Design review of a minibinder against TsaE

The target is the tRNA threonylcarbamoyladenosine biosynthesis protein TsaE from Alphaproteobacteria: MTMKINIENQSQTELCAQRIAHISQPGDVIALYGDLGVGKSVFSRAFIRELTTDDEEVPSPTFTLVQIYEAEASEIYHFDMYRLESPDDALELGIEEAFSDGVSLIEWPSKLGNYLPWDCLNIEIAPGADDTSRVITLSSQGQWMSRLEEINFD

The starting design is a 76-residue minibinder: DEALVVLSGKFVAVTLNEPGRRRRIFIIPRSEVPPDATAQEIYELVARKQGLRLRPYTFRLEGADLLLPIRRLLRR

The site centers on the target strand from L65 to E70, which pairs backbone to backbone with the binder's third strand and the loop leading into it. Target F63, L65, V66, I68 and L93 offer nonpolar surface, bordered by acidic residues that include E57, E70, E75, D89, E92 and D101. All structures and outcomes here are computed rather than measured, so every effect on binding is a prediction. Mutations are always in the binder, and each trial is compared with the working design, the best one up to that point.

Trial 1 makes I27Q. With it in place, predicted binding falls sharply. Binder I27, on the third strand, makes backbone hydrogen bonds to target L65 and V66 and rests its side chain against V66. With glutamine there, the binder cannot be placed reliably on the target, so there are no new contacts to read. A longer, polar side chain is probably a poor match for this nonpolar spot.

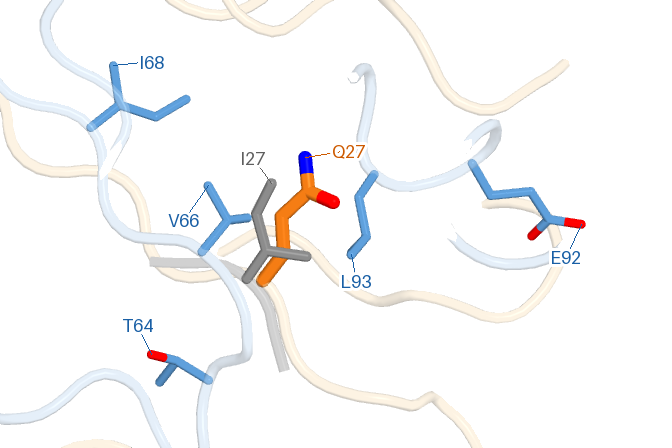
I27Q is shown with the old side chain in gray, the new one in orange, and target residues including V66, I68 and L93 in blue. In every panel, a dashed line is a polar contact in that particular model; the text goes by what most predictions agree on, which may be fewer bonds.

Trial 2 combines G9K/L67R/L74R. Under this variant, interaction with the target is predicted to be disfavored. Binder R67, in a loop, gains a salt bridge to target E96, and binder R74, on the second helix, gains one to target E75. However, binder position 9 loses its backbone hydrogen bond to target E92, and binder R71 loses its bridge to target D101. The new charge pairs apparently do not make up for what is disturbed.

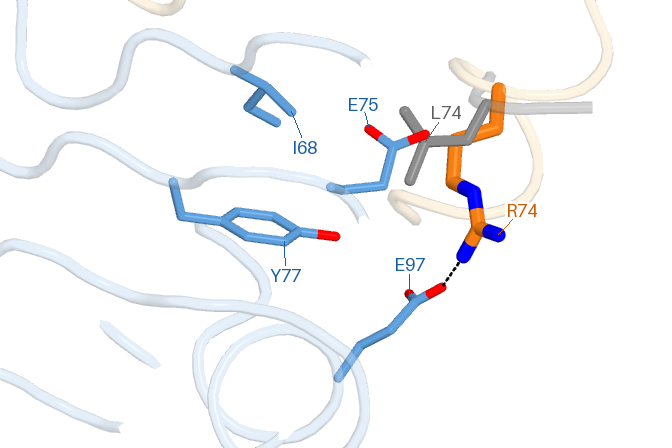
L74R is shown with target I68, E75, Y77 and E97.

Trial 3 tests I25Y, which by the model's reckoning is a weaker binder than the working design. On the third strand, tyrosine keeps both the backbone pairing and the side-chain contact that isoleucine has with target I68. Nearby, though, binder R23 loses its backbone hydrogen bonds to target E70, and farther off binder L67 leaves target E92. The larger ring may be unsettling this end of the strand pairing.

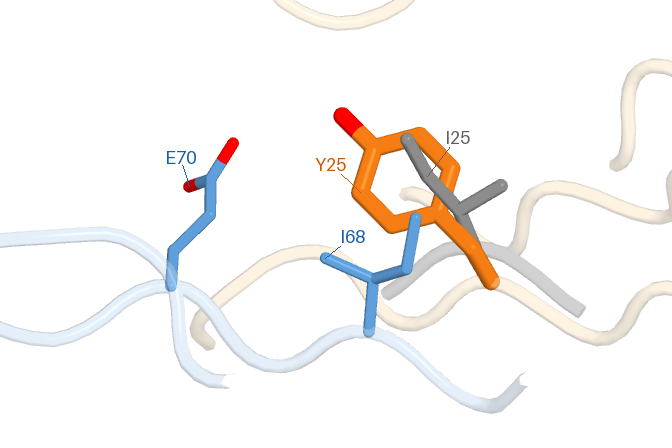
I25Y is shown beside target I68 and E70.

Trial 4 places P29F in the working design, and in the model it seems favorable to binding. Binder P29, at the other end of the paired stretch, lies against target L65. Phenylalanine keeps that contact and also reaches target R83, plausibly because a broad ring can cover part of the long arginine side chain. The gain comes despite lost contacts elsewhere, including binder F11 with target L65 and binder I70 with target Y77. P29F is carried forward.

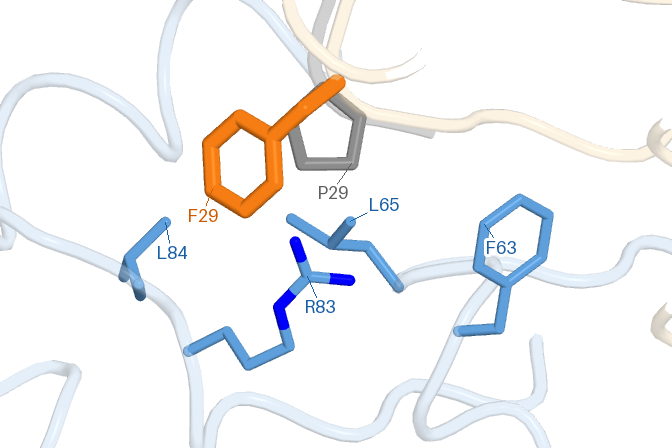
P29F is shown with target F63, L65, R83 and L84.

Trial 5 brings in I25W/V46W/L52N. With these in place, predicted binding falls. Binder W25 extends from target I68 to E70, and binder W46, on the first helix, meets target F63 and hydrogen-bonds to T64 beside it. Meanwhile binder N52 gives up the leucine's contact with target E57, and binder Q50 loses its hydrogen bond to target Q67. The extra bulk may displace useful contacts, but the effects cannot be separated.

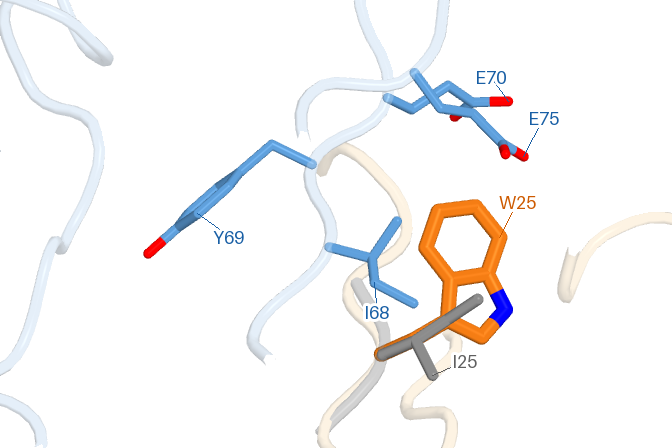
I25W is shown with target I68, Y69, E70 and E75.

Trial 6 makes R22P/R23V/R71Y, under which interaction with the target is expected to be disfavored. In the working design, binder R22 hydrogen-bonds to the backbone of target E70, binder R23 forms salt bridges with target E70 and E75, and binder R71 bonds to target E75 and Y77. All these bonds disappear, although V23 preserves the binder's backbone pairing. Removing so much positive charge beside an acidic surface is a likely cause.

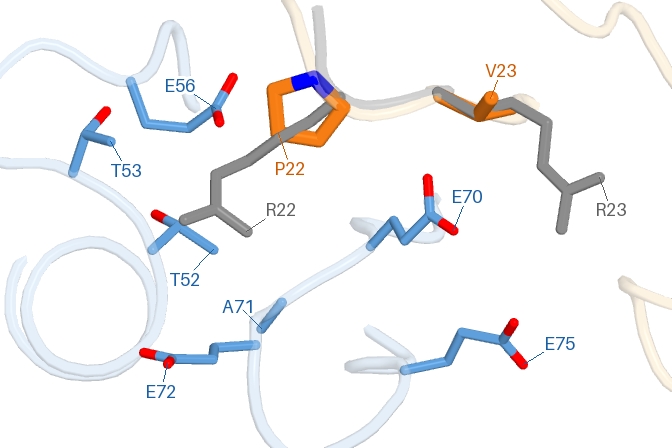
R22P and R23V are shown with target T52, T53, E56, E70 and E75.

Trial 7 tests R23L alone. By the model's reckoning, it is as good a binder as the working design. Leucine loses the salt bridges to target E70 and E75 but still lies against E70 and keeps the backbone hydrogen bonds to it. This suggests that the charge at this loop position is dispensable while the other contacts hold. The working design keeps R23.

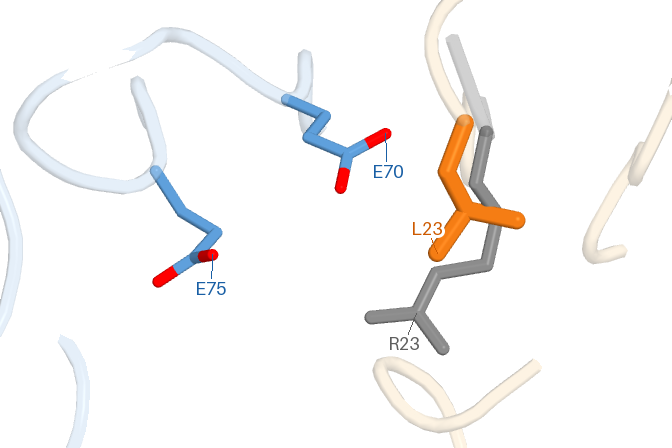
R23L is shown beside target E70 and E75.

Trial 8 combines I25Y/Q50F/R72W, which in the model seems strongly unfavorable to binding. Binder Q50, on the first helix, hydrogen-bonds to target Q67 and the backbone of target S60. Phenylalanine adds contact with target F63 but can make neither bond, and binder I28 and E32 both lose touch with F63. Binder Y25 stays on target I68, while binder W72 finds no lasting partner. Since I25Y is already unfavorable alone, the loss cannot be assigned wholly to Q50F.

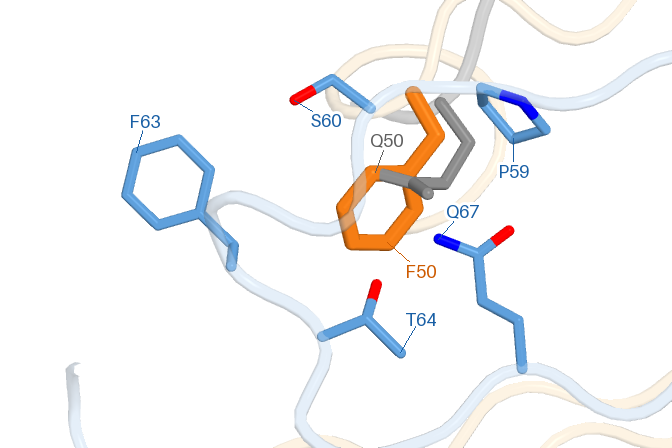
Q50F is shown with target P59, S60, F63, T64 and Q67.

Trial 9 makes R24N/I27W/R71V. With these in place, predicted binding falls steeply. No dependable arrangement of the complex emerges. The mutations remove the arginines that pair with target E57 and E75 and put a very large ring where isoleucine meets target V66. Crowding at the paired strands and weaker charge attraction could both contribute.

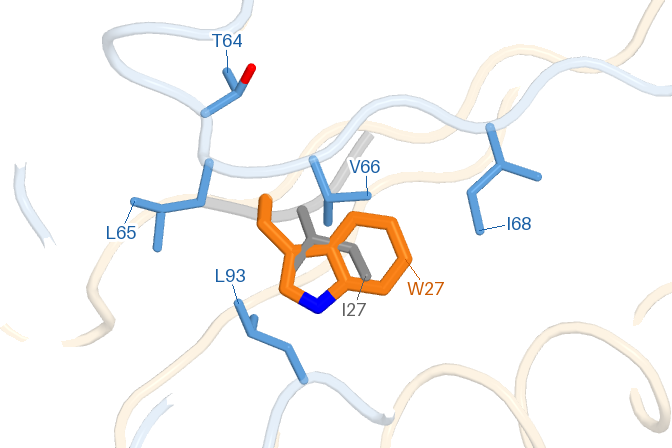
I27W is shown with target T64, L65, V66, I68 and L93.

Trial 10 tests F11I/I25V/P69N. Under this variant, interaction with the target is predicted to be heavily disfavored. Binder F11, on the second strand, touches target E92 and L93, whereas isoleucine reaches only E92. Binder V25 retains the contacts with target I68, and binder N69 only grazes target E97. Binder K10 and F29 also lose close contact with target D89 and R83, respectively. The missing ring at position 11 may matter, though this trial does not isolate it.

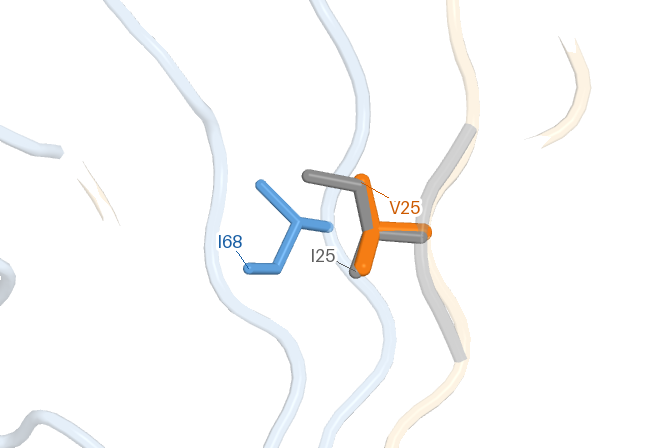
I25V is shown beside target I68.

Trial 11 combines G9H/I27N/R75N, by the model's reckoning a much weaker binder than the working design. The model finds no trustworthy placement for it. Binder G9 and R75 only skim the target beforehand, while binder I27 sits against target V66. The resemblance to I27Q points toward the polar amide at position 27, although replacing a flexible loop glycine could add to the cost.

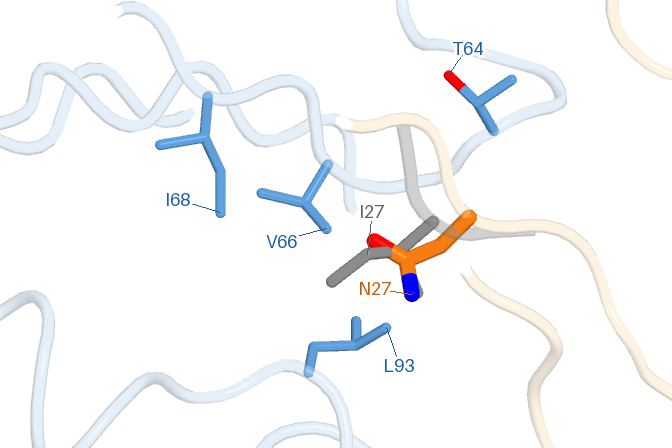
I27N is shown with target T64, V66, I68 and L93.

Trial 12 places P69R in the working design, where it seems unfavorable to modeled binding. Binder P69, just before the second helix, only brushes target L91, E92 and G94, and arginine makes no consistent contact at all. Binder R71 even gains a salt bridge to target E97, so the contacts do not explain the result. Proline may help hold the binder's own loop in shape.

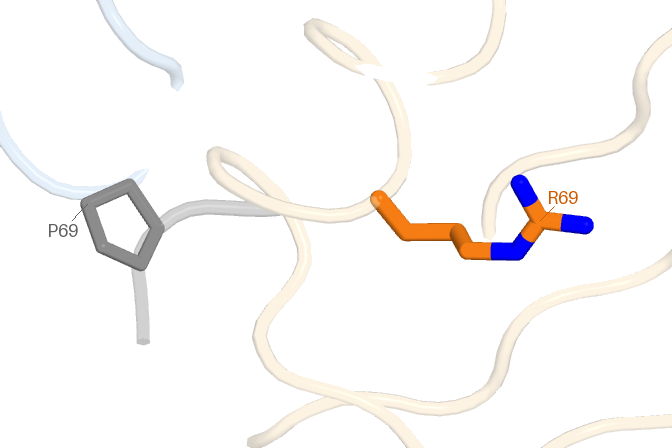
P69R is shown with the old binder laid onto the new pose and no target residue close enough to draw.

Trial 13 makes S8A/R22K/Q50Y. With these in place, computed binding falls. Binder Y50 trades the glutamine's hydrogen bonds to target S60 and Q67 for one to target T64. Binder K22 still bonds to the backbone of target E70, and binder position 8 loses only a marginal contact. The whole binder shifts, and its R23 loses the backbone bonds to target E70, so a frayed strand pairing may be responsible.

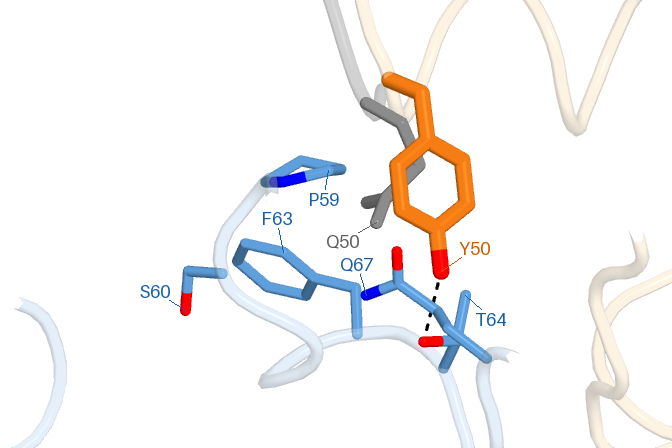
Q50Y is shown with target P59, S60, F63, T64 and Q67.

Trial 14 tests I27Y, under which interaction with the target is expected to be strongly disfavored. Tyrosine keeps the backbone pairing and side-chain contact with target V66 and adds contact with target L93. Nothing in those contacts accounts for so large a drop. Taken with the earlier replacements, the result suggests that position 27 needs a compact side chain as well as a nonpolar one.

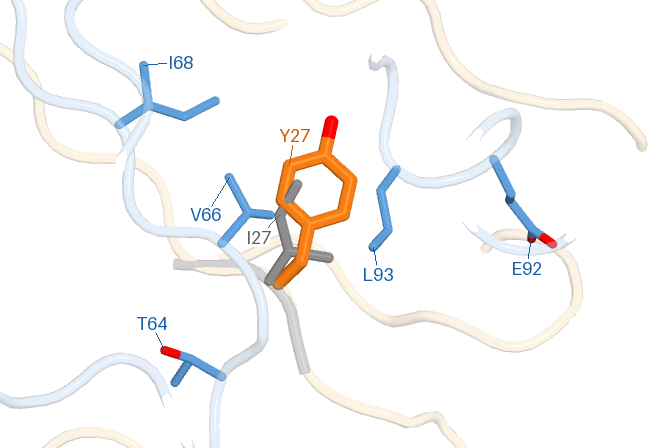
I27Y is shown with target T64, V66, I68, E92 and L93.

Trial 15 combines R23H/R71I/R75E, which the model rates a far weaker binder than the working design. Binder H23 has a hydrogen bond to target E70 but lacks the arginine's backbone pairing and salt bridges. Binder I71 loses the contacts with target E75, Y77 and G94, and the new glutamate at binder position 75 has no regular partner. Lost pairing and a more negative binder facing an acidic surface are both plausible causes.

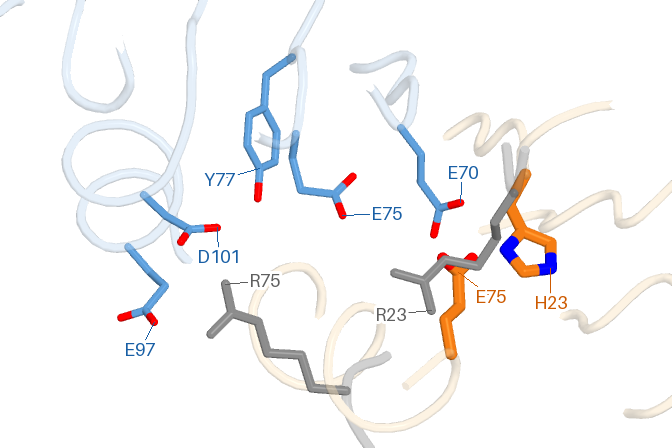
R23H and R75E are shown with target E70, E75, Y77, E97 and D101.

Trial 16 brings in R24T/F26T/L52Q, which seems inconsequential for predicted binding. Binder position 24 loses its salt bridge to target E57, and position 52 loosens its contact with the same residue. On the third strand, binder T26 still touches target T64 and Q67, and it adds a hydrogen bond to Q67. Binder R22 gains a salt bridge to target E56, so gains may be offsetting losses. These mutations are not kept.

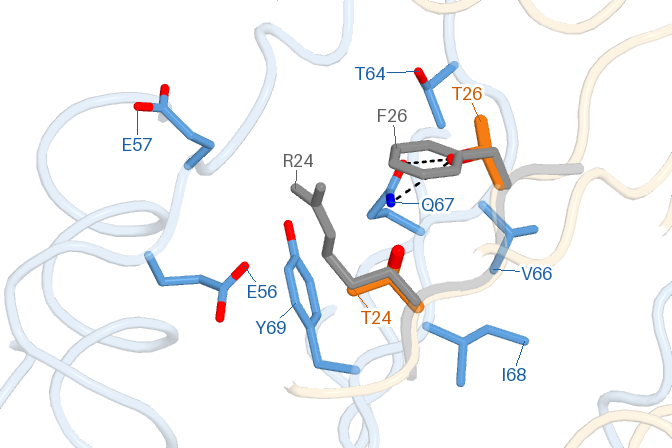
F26T and R24T are shown with target E56, E57, T64, Q67 and Y69.

Trial 17 makes L52P. With it in place, predicted binding falls. Binder L52, in the loop after the first helix, leans on target E57, which proline hardly reaches. Nearby binder Q50 loses its hydrogen bonds to target S60 and Q67, although binder R53 gains a bridge to target E57. Since trial 16 tolerates a loosened contact at position 52, the likelier cost is proline's rigid backbone disturbing its neighbors.

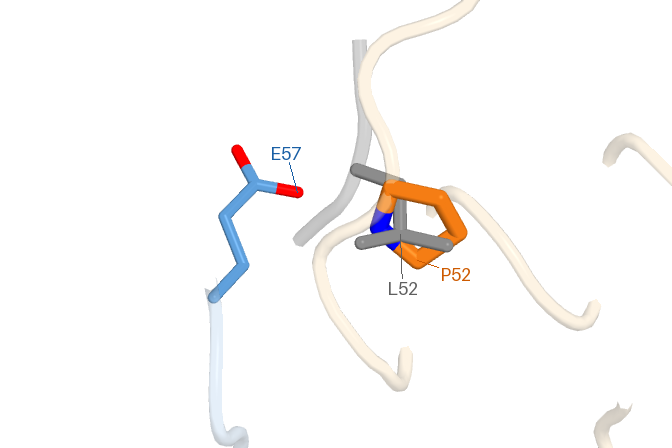
L52P is shown beside target E57.

Trial 18 combines K10R/I25T/I27V. Under this variant, interaction with the target is predicted to be favored. Binder R10, in a loop, forms salt bridges to target D89 and E92, where lysine bridges only to D89. Binder T25 and V27 keep their contacts with target I68 and V66, and V27 also pairs with the backbone of target L65. Both are small, beta-branched residues that suit a strand and may let it seat more easily. No single mutation can be credited, and all three are carried forward.

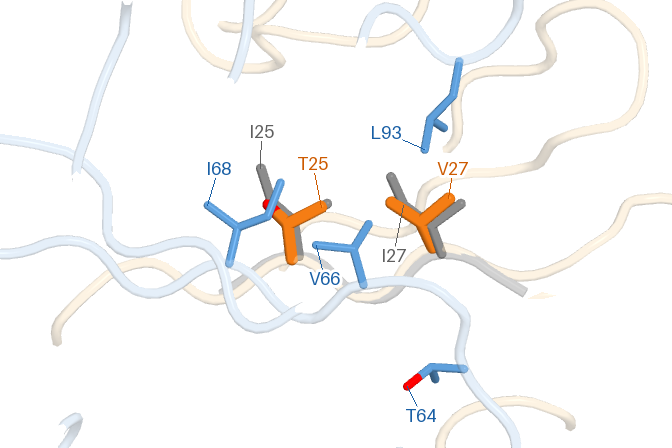
I27V and I25T are shown with target T64, V66, I68 and L93.

Trial 19 tests E32L/L67M/L68A, by the model's reckoning a much weaker binder than the working design. Binder L68, in the loop before the second helix, nestles among target Y77, F79, L93, G94 and A98 and pairs with the backbone of L93. Alanine keeps none of this, and binder M67 loses the leucine's contact with target L93. Binder L32 stays against target F63 but cannot form the glutamate's salt bridge to target R83. Vacating the nonpolar pocket probably matters, though its share is not isolated.

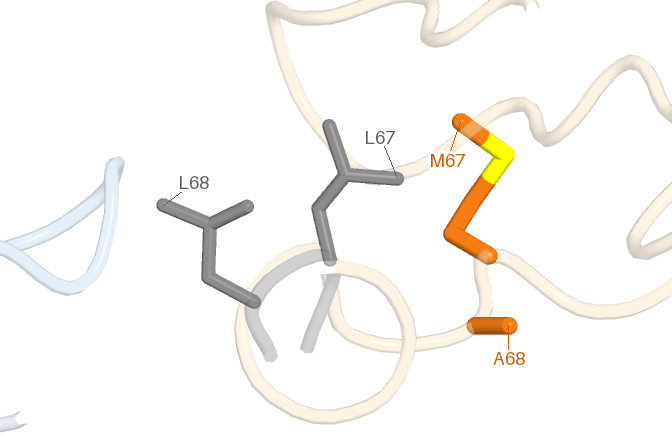
L68A and L67M are shown with the old binder laid onto the new pose and no target residue close enough to draw.

The best design overall comes from trial 18 and carries K10R/I25T/I27V/P29F. It is predicted to bind far better than the starting design, and its interface is modeled with confidence.

Its sequence is: DEALVVLSGRFVAVTLNEPGRRRRTFVIFRSEVPPDATAQEIYELVARKQGLRLRPYTFRLEGADLLLPIRRLLRR

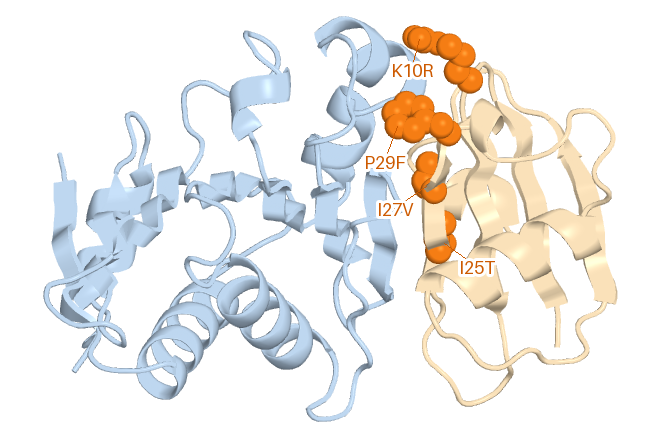
The whole final complex is shown with the target in pale blue, the binder in pale orange, and the side chains that differ from the start as orange spheres.

The predictions favor a binder that keeps its backbone paired along target L65 to E70, with compact side chains facing target V66 and I68. Binder position 27 is the most clearly sensitive: isoleucine and valine serve, while every variant with an amide or aromatic residue there fares far worse. Position 25 does well with isoleucine or threonine, and poorly in each variant with a large ring. An aromatic ring is favored at position 29, beside target L65 and R83, the only gain traced to a single mutation.

Around that strand, the favored design sets binder F11 against target L65 and L93, and binder L68 in the pocket by target Y77 and F79. Its polar contacts join binder R10 to target D89 and E92, binder E32 to target R83, binder Q50 to target S60 and Q67, and binder R71 to the acidic edge around target E75 and D101. Support for these comes from combined mutations and is less certain. Binder position 23 accepts leucine, and positions 24, 26 and 52 tolerate neutral polar residues introduced together. The predictions argue against rings at binder position 50, proline at 52, arginine in place of P69, and removing several arginines at once. Added bulk or salt bridges are no assurance of better predicted binding, especially when existing hydrogen bonds are lost along the way.